The binder covered a patch of two helices and an adjoining loop on an alpha/beta-hydrolase family hydrolase from Bosea. One side of the patch was largely aromatic, while the other offered small side chains and exposed backbone.

Target sequence: MKLRRISKRTVKPDRWAAFDSLSQPVRQALAHAAHPLDPLKLISAGSVDDALRRIARLDAAARRRVDRSE

Starting nanobody (VHH), numbered sequentially rather than by an antibody scheme: AVQLQASGGGFVQPGGSLRLSCAASGFTFSRYTMGWFRQAPGKEREFVSAILWSRGYTYYADSVKGRFTISRDNSKNTVYLQMNSLRAEDTATYYCARLRRGRFSGFLIPSEYDVWGQGTQVTVSS

Here is the predicted structure of the unmutated complex.
């Protein structure tokens, strides 16, 4: 008998599915971001306003990394 | 070879219309977000519009919203820019570009695009 202890094979998060699940204002804000951001970091936001604040913080953090690598 | 060929530019009076085309070859067009940028002499290249490969979401610079419409035809490997109500400040060389894979933001940033067309001149003059 095979005991199958499944470490549940994590369904790889689909970043396009995550992006498509965002509301239009959040997708619009991502489009206008100055740096590439990961939509998976936005699907847990409790509100549009929270998602917009996260985008701003992530974009600022990405800008600081680019500035240091000059 | 991966190529983008923009065409459809020309001379037009203010208030007129033009339709730009950008034919793509050498890659799986339907899996790429495409954008239009423009550059006037002495200015930096600026974002005009983008159309995502997923669900065809569209984005526009504020200066062109309501006047320009981006579209794509995946069966023809072509992206289009319909430009209506043209103004003198729309005078520029227009470039189509392909966004790097895996990008979900930064659509306004030229360095996020990895293939560029040669450009087509649009001149709006009274």
């Amino acid at each position: 008998m095979k005991l199958r202890r499944i470490s549940k094979r994590t369904v790889k998060p689909d970043r396009w599915a995550a992006f498509d699940s965002l509301s239009q204002p959040v997708r619009q804000a991502l489009a206008h971001a100055a740096h590439p951001l990961d939509p998976l970091k936005l699907i847990s936001a409790g509100s549009v306003d929270d998602a917009l604040r996260r985008i701003a913080r992530l974009d600022a953090a990405a800008r600081r990394r680019v500035d240091r690598s000059e | 070879a991966v190529q983008l060929q923009a065409s459809g530019g020309g001379f037009v009076q203010p208030g007129g219309s033009l339709r730009l085309s950008c034919a793509a070859s050498g890659f799986t067009f339907s899996r790429y977000t495409m954008g239009w940028f423009r550059q006037a002499p002495g200015k930096e290249r600026e974002f005009v519009s983008a159309i995502l490969w997923s669900r065809g979401y569209t984005y526009y610079a504020d200066s062109v919203k309501g006047r320009f419409t981006i579209s794509r035809d995946n069966s023809k490997n072509t992206v289009y820019l319909q430009m209506n109500s043209l103004r003198a400040e729309d005078t520029a060389t227009y470039y189509c570009a392909r966004l790097r894979r895996g990008r979900f933001s930064g659509f306004l940033i030229p360095s996020e695009y990895d293939v560029w067309g040669q450009g087509t001149q649009v001149t709006v003059s009274s």

All structures and binding outcomes here were computed, not measured.

The binder's CDR2 lay against the helices, touching target W16, F19, D20, R27, Q28 and A31. Its CDR3 reached from W16 and F19 across to the stretch from L30 to P39. This nanobody was the first working design.

## Trial 1: T33F and S105Y

Both changes put a ring in place of a small hydroxyl side chain. Binder T33, in CDR1, had no stable target contact, whereas S105, in CDR3, touched target L30 and L37 and hydrogen-bonded to the backbone of H35 and L37. In the prediction, the pair seemed unfavorable to binding and was dropped. No reliable pose emerged. Tyrosine may have crowded the serine's niche, though T33F could also have contributed.

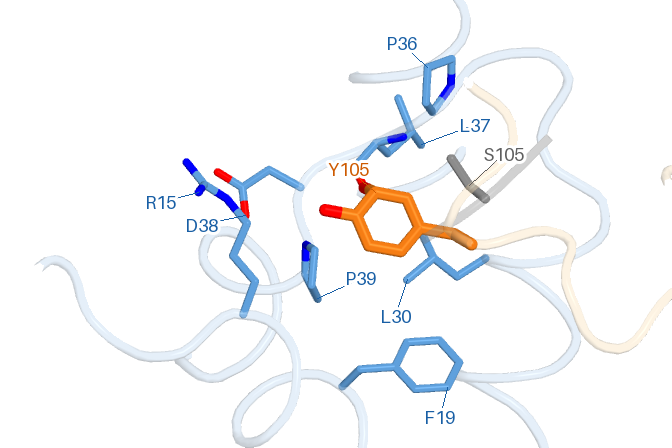
S105Y near target L30, P36 and L37, with the old side chain gray, the new one orange and target residues blue. These views use one predicted model apiece and draw its polar contacts as dashes; the discussion ignores those that don't recur across predictions.

## Trial 2: R103K and F104R

In CDR3, R103 rested on target P36, and F104 sat among R15, W16, F19 and P39. Predicted engagement of the target by this variant waned sharply, and the working design stood. The variant could not be placed with confidence. I suspect F104R more than the conservative lysine, since it would bring a positive charge into a largely hydrophobic site beside target R15.

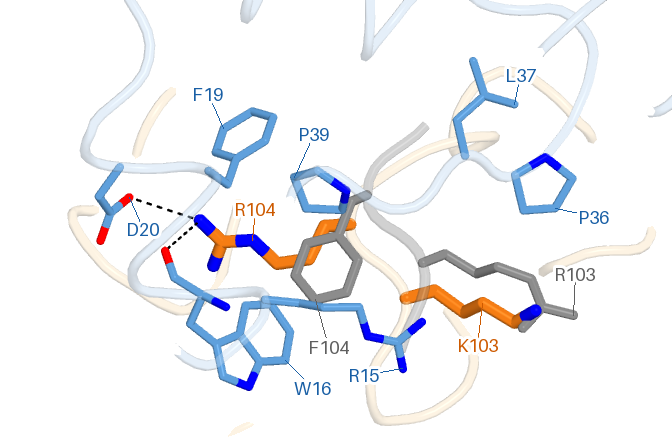
F104R and R103K with target R15, W16, F19, P36 and P39.

## Trial 3: R103L and I109K

These changes removed a charge at binder R103, over target P36, and added one at I109, the CDR3 residue against target A34. Scored against the target, the variant showed essentially no change in predicted affinity and was not kept. Leucine still touched P36, and lysine hydrogen-bonded to the backbone of A34, while binder F107 lost its backbone bond to target A31. Position 103 apparently could do without its charge.

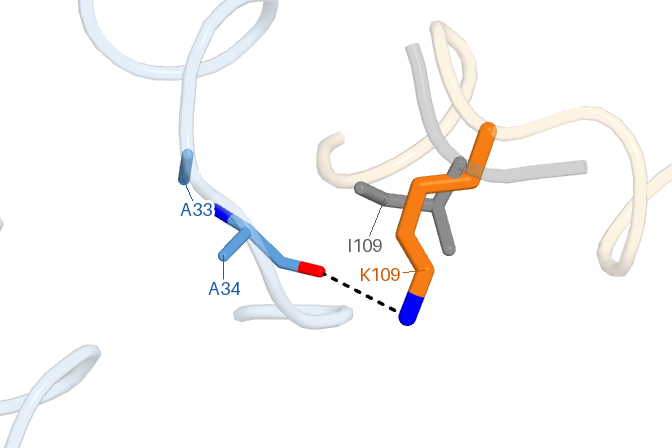
I109K beside target A33 and A34.

## Trial 4: S54N and S105D

Two binder serines were replaced, S54 in CDR2 against target W16, and S105 against the target loop. If these changes were made, binding would probably be severely compromised, so both serines stayed. The modelled complex was too uncertain to read. Aspartate at 105 is a plausible cause, because a carboxylate is costly to bury and cannot donate a hydrogen bond as a hydroxyl can.

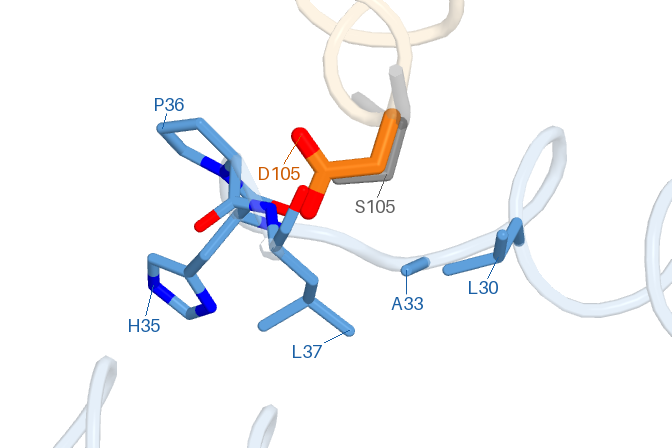
S105D laid onto the working design's pose, near target L30, H35 and L37.

## Trial 5: Y59S and S105R

Binder Y59, in CDR2, lay across target Q28 and A31, and S105 held the backbone of H35 and L37. For this variant, the computed strength of binding shrank greatly, and it was set aside. There was no dependable structure. Serine would cover less of the helix than tyrosine, and arginine would need far more room than serine, so either could have been responsible.

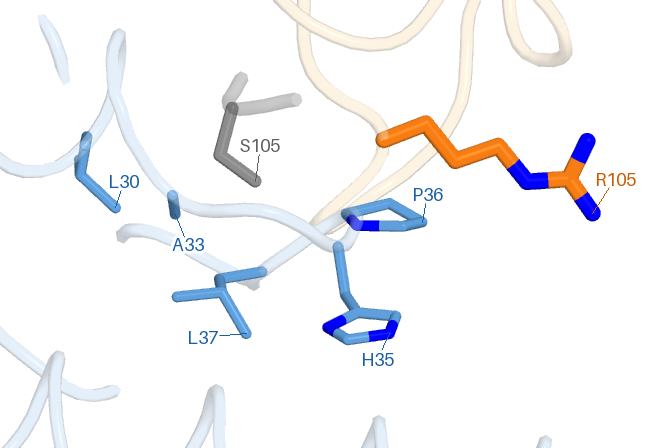
S105R overlaid on the working design's pose, with target L30, H35 and L37.

## Trial 6: F104M and S105D

This pair altered adjacent CDR3 residues, the ring against target W16 and F19 and the hydroxyl bonded to the loop. Placed in the working design, it appeared strongly unfavorable to predicted binding and was discarded. Its contacts could not be assigned. Methionine is hydrophobic but lacks a flat aromatic face, and S105D had now featured in two large losses, though never alone.

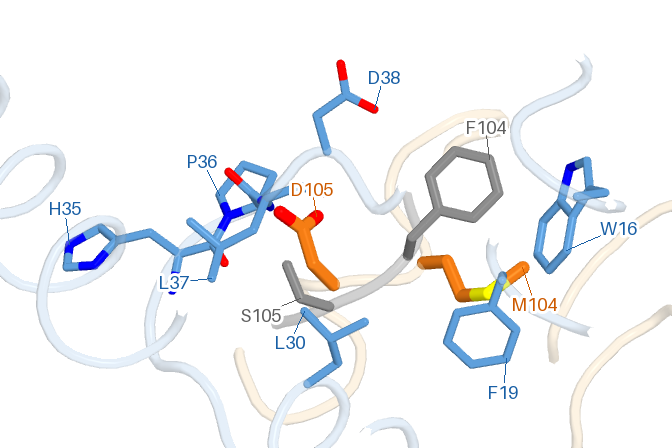
F104M and S105D superposed on the working design's pose, among target W16, F19, H35 and L37.

## Trial 7: G106F and L108W

Both changes added bulk to CDR3, where G106 made a backbone hydrogen bond with target A33 and L108 leaned on H32. Modelled engagement of the target waned, leaving the working design as it was. Without a trustworthy pose, I can only infer that one or both rings were too large for a segment running so close to the target backbone.

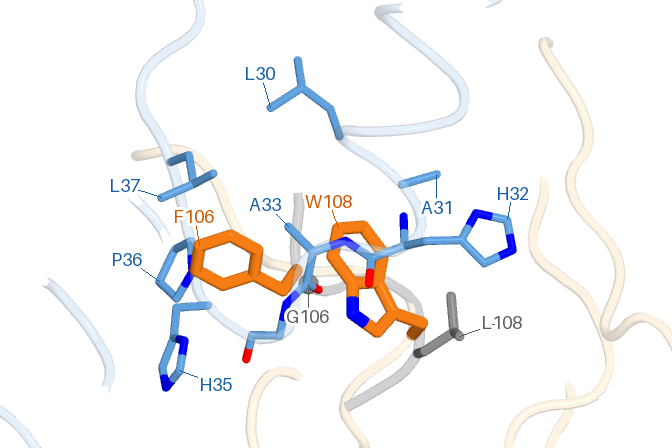
G106F and L108W laid onto the working design's pose, along target L30 to L37.

## Trial 8: R103E and F104L

R103E reversed the binder's charge over target P36, and F104L shortened the side chain among R15, W16, F19 and P39. The variant registered a loss in predicted affinity and was not adopted. Its placement was uncertain. Leucine may have filled the aromatic site less well than phenylalanine, but its effect could not be separated from that of the glutamate.

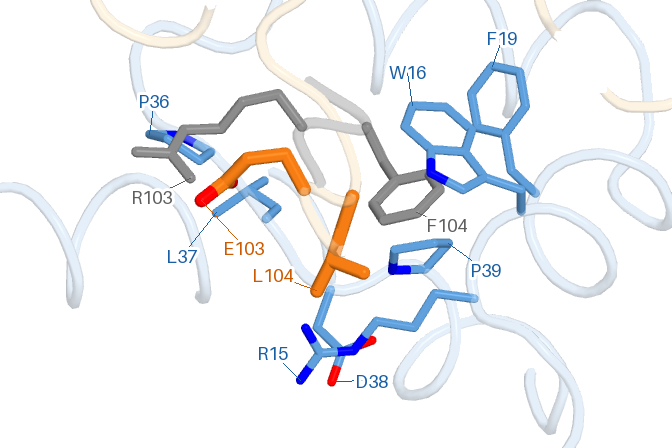
F104L and R103E with target R15, W16, F19, P36 and P39.

## Trial 9: W53P and F104Y

Binder W53, in CDR2, and F104 both touched target W16, with F104 also reaching R15, F19 and P39. With these two changes, binding would probably be much improved, and the variant became the working design.

Proline kept the contact with W16, and binder L52 now reached that residue too. Tyrosine retained R15, W16 and P39 but not F19, and binder G106 lost its backbone bond to target A33. A compact, rigid proline may have let CDR2 settle better around W16, although the contacts alone did not explain so large a gain.

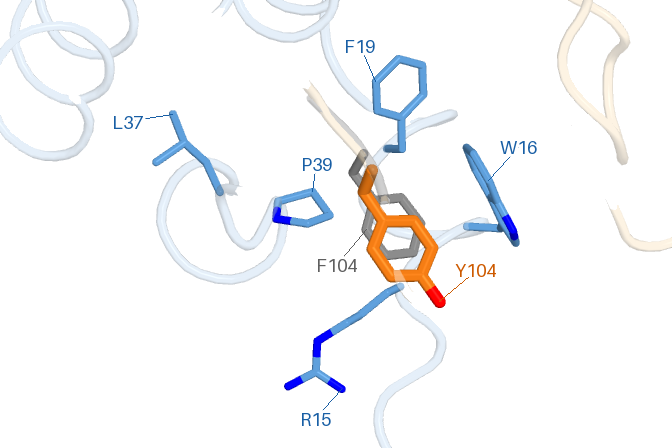
F104Y among target R15, W16, F19 and P39.

## Trial 10: Y104F and L108Q

Y104F removed the hydroxyl from the binder ring touching target R15, W16 and P39, and L108Q made the side chain against H32 polar. The expected strength of binding shrank steeply, so neither change was carried forward. No convincing pose was found. Either the hydroxyl mattered, or glutamine was a poor substitute for leucine against the histidine ring.

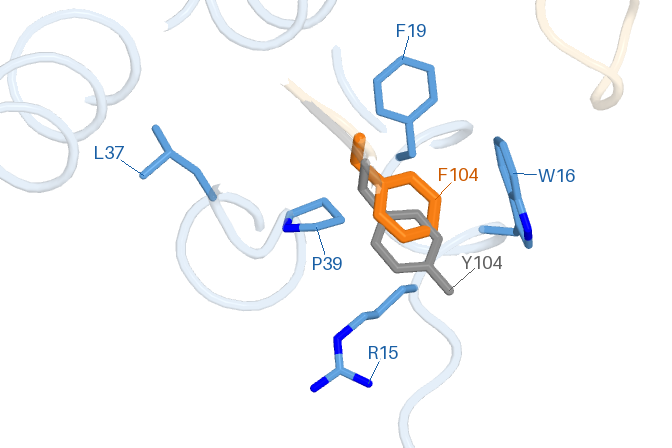
Y104F beside target R15, W16, F19 and P39.

## Trial 11: Y104K and L108N

The same binder positions changed again, to lysine at the target W16 site and asparagine beside H32. This combination seemed highly unfavorable to computed binding, and the working design was retained. The geometry was again unresolved. Giving up an aromatic ring and a leucine together probably stripped hydrophobic packing from two separate parts of the interface.

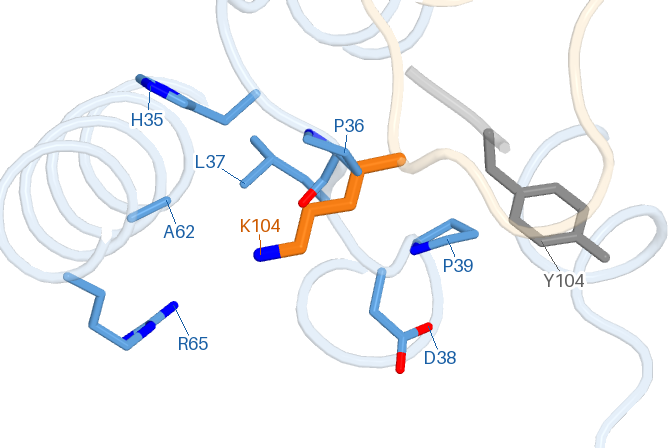
Y104K overlaid on the working design's pose, with target P36, L37, D38 and P39.

## Trial 12: L52T and Y104F

Binder L52 touched target W16 and F19 from CDR2, while Y104 met R15, W16 and P39. Predicted engagement of the target intensified, and both changes entered the working design.

Threonine kept both of the leucine's partners, and phenylalanine regained F19. The smaller residue at 52 may have helped the rings fit together, though neither change was tested alone. The tyrosine hydroxyl was dispensable here, which points to L108Q as the likelier problem in trial 10.

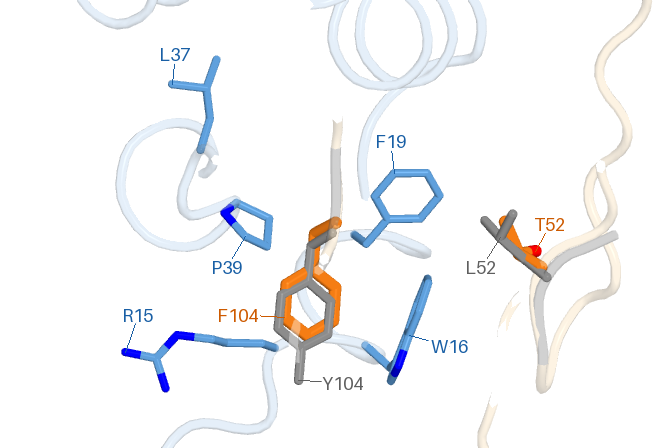
Y104F and L52T around target R15, W16, F19 and P39.

## Trial 13: G106V and F107I

By now the backbone of binder G106 was hydrogen-bonded to target L30 and A31. Its neighbor F107 touched F19 and A31 and also bonded to the A31 backbone. Scored against the target, the variant gained predicted affinity and became the working design.

Valine made a backbone bond with target A33 and laid its side chain against A34, H35 and P36. Isoleucine gave up F19 but kept both interactions with A31, which binder L108 now touched as well. Valine plausibly filled space that glycine left empty, without the bulk of the phenylalanine in trial 7, though isoleucine may share the credit.

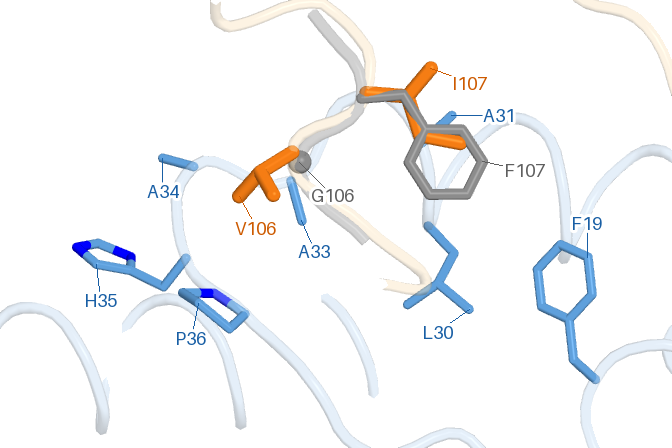
G106V and F107I with target F19, A31 and A33 to P36.

## Trial 14: R55K and V106G

Binder R55, in CDR2, lay against target D20, and V106 covered A34 to P36. Were these changes made, binding would probably be badly compromised, so they were left out. Lysine still touched D20, and glycine made backbone bonds with A31 and A33, but the valine's packing vanished and binder L108 lost A31. New contacts from binder F104 to target L30 and from S105 to A33 apparently did not compensate. The uncovered loop seemed the likelier cause.

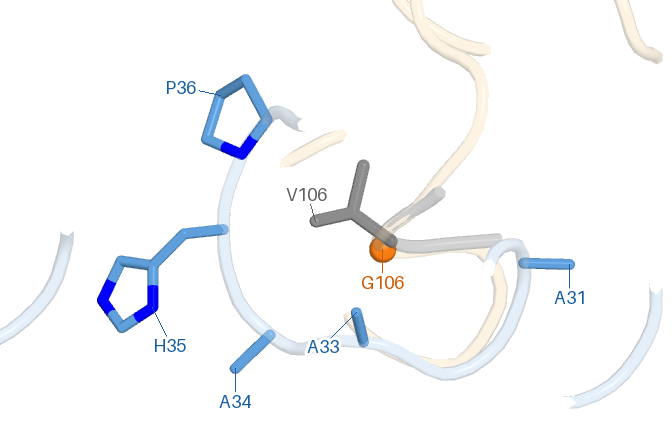
V106G beside target A31 and A33 to P36.

## Trial 15: R103H and F104R

These changes put histidine where binder R103 met target P36, and arginine where F104 met R15, W16, F19 and P39. The modelled strength of binding shrank drastically, and the working design held. The prediction gave no credible arrangement. As in trial 2, arginine probably suited the aromatic site poorly, although position 103 changed with it both times.

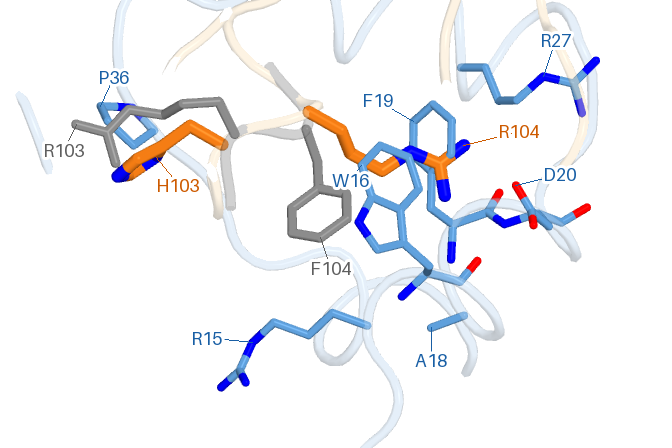
F104R and R103H superposed on the working design's pose, near target R15, W16, F19 and P36.

## Trial 16: P53W and V106G

Two starting residues returned, replacing binder P53 against target W16 and V106 against A34, H35 and P36. The pair appeared strongly unfavorable to predicted binding and was not kept.

Tryptophan touched W16, but binder T52 no longer did. Glycine again bonded to the backbone of target A31 and A33 without replacing the valine's packing, and binder L108 lost A31. Binder R55 regained a salt bridge with target D20 that the starting design had also made. Close packing thus seemed to matter more than the added polar bonds.

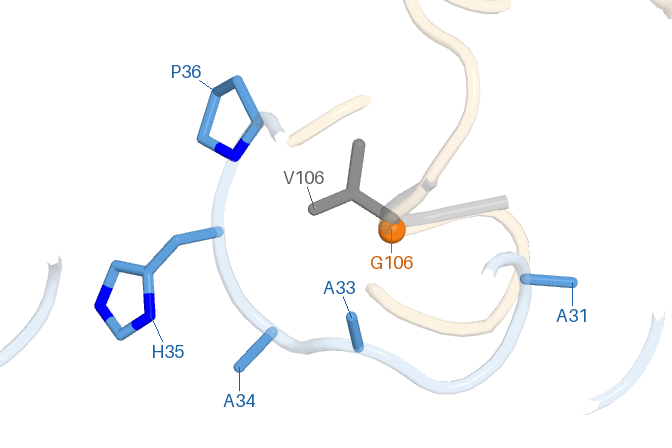
V106G with target A31, A33, A34, H35 and P36.

## What the target asks of a binder

The best design came from trial 13. It carried L52T, W53P, G106V and F107I, had a confidently modelled interface, and was predicted to bind far better than the start.

Final sequence: AVQLQASGGGFVQPGGSLRLSCAASGFTFSRYTMGWFRQAPGKEREFVSAITPSRGYTYYADSVKGRFTISRDNSKNTVYLQMNSLRAEDTATYYCARLRRGRFSVILIPSEYDVWGQGTQVTVSS

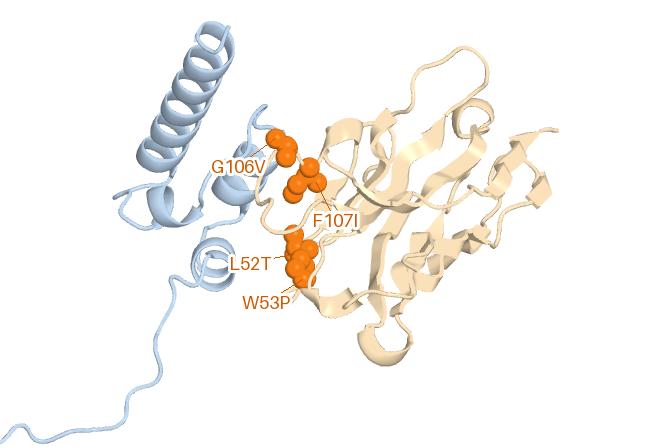
The whole final complex, with the target pale blue, the binder pale orange and side chains that differ from the start as orange spheres.

Because changes came in pairs, preferences at single positions remain inferences. In CDR3, the predictions favored an aromatic ring at 104 against target W16, F19 and P39, and serine at 105 bonded to the backbone of H35 and L37. They also favored valine, isoleucine and leucine at binder 106 to 108, combining backbone hydrogen bonds with aliphatic packing along target A31 to P36. In CDR2 they preferred compact residues at 52 and 53 beside W16, while binder R55, Y57 and Y59 continued to cover the helices.

Binder positions 103 and 109 looked more tolerant. The predictions argued against charged or nonaromatic residues at 104, bulk or charge at 105, glycine or a large ring at 106, and polar or oversized side chains at 108.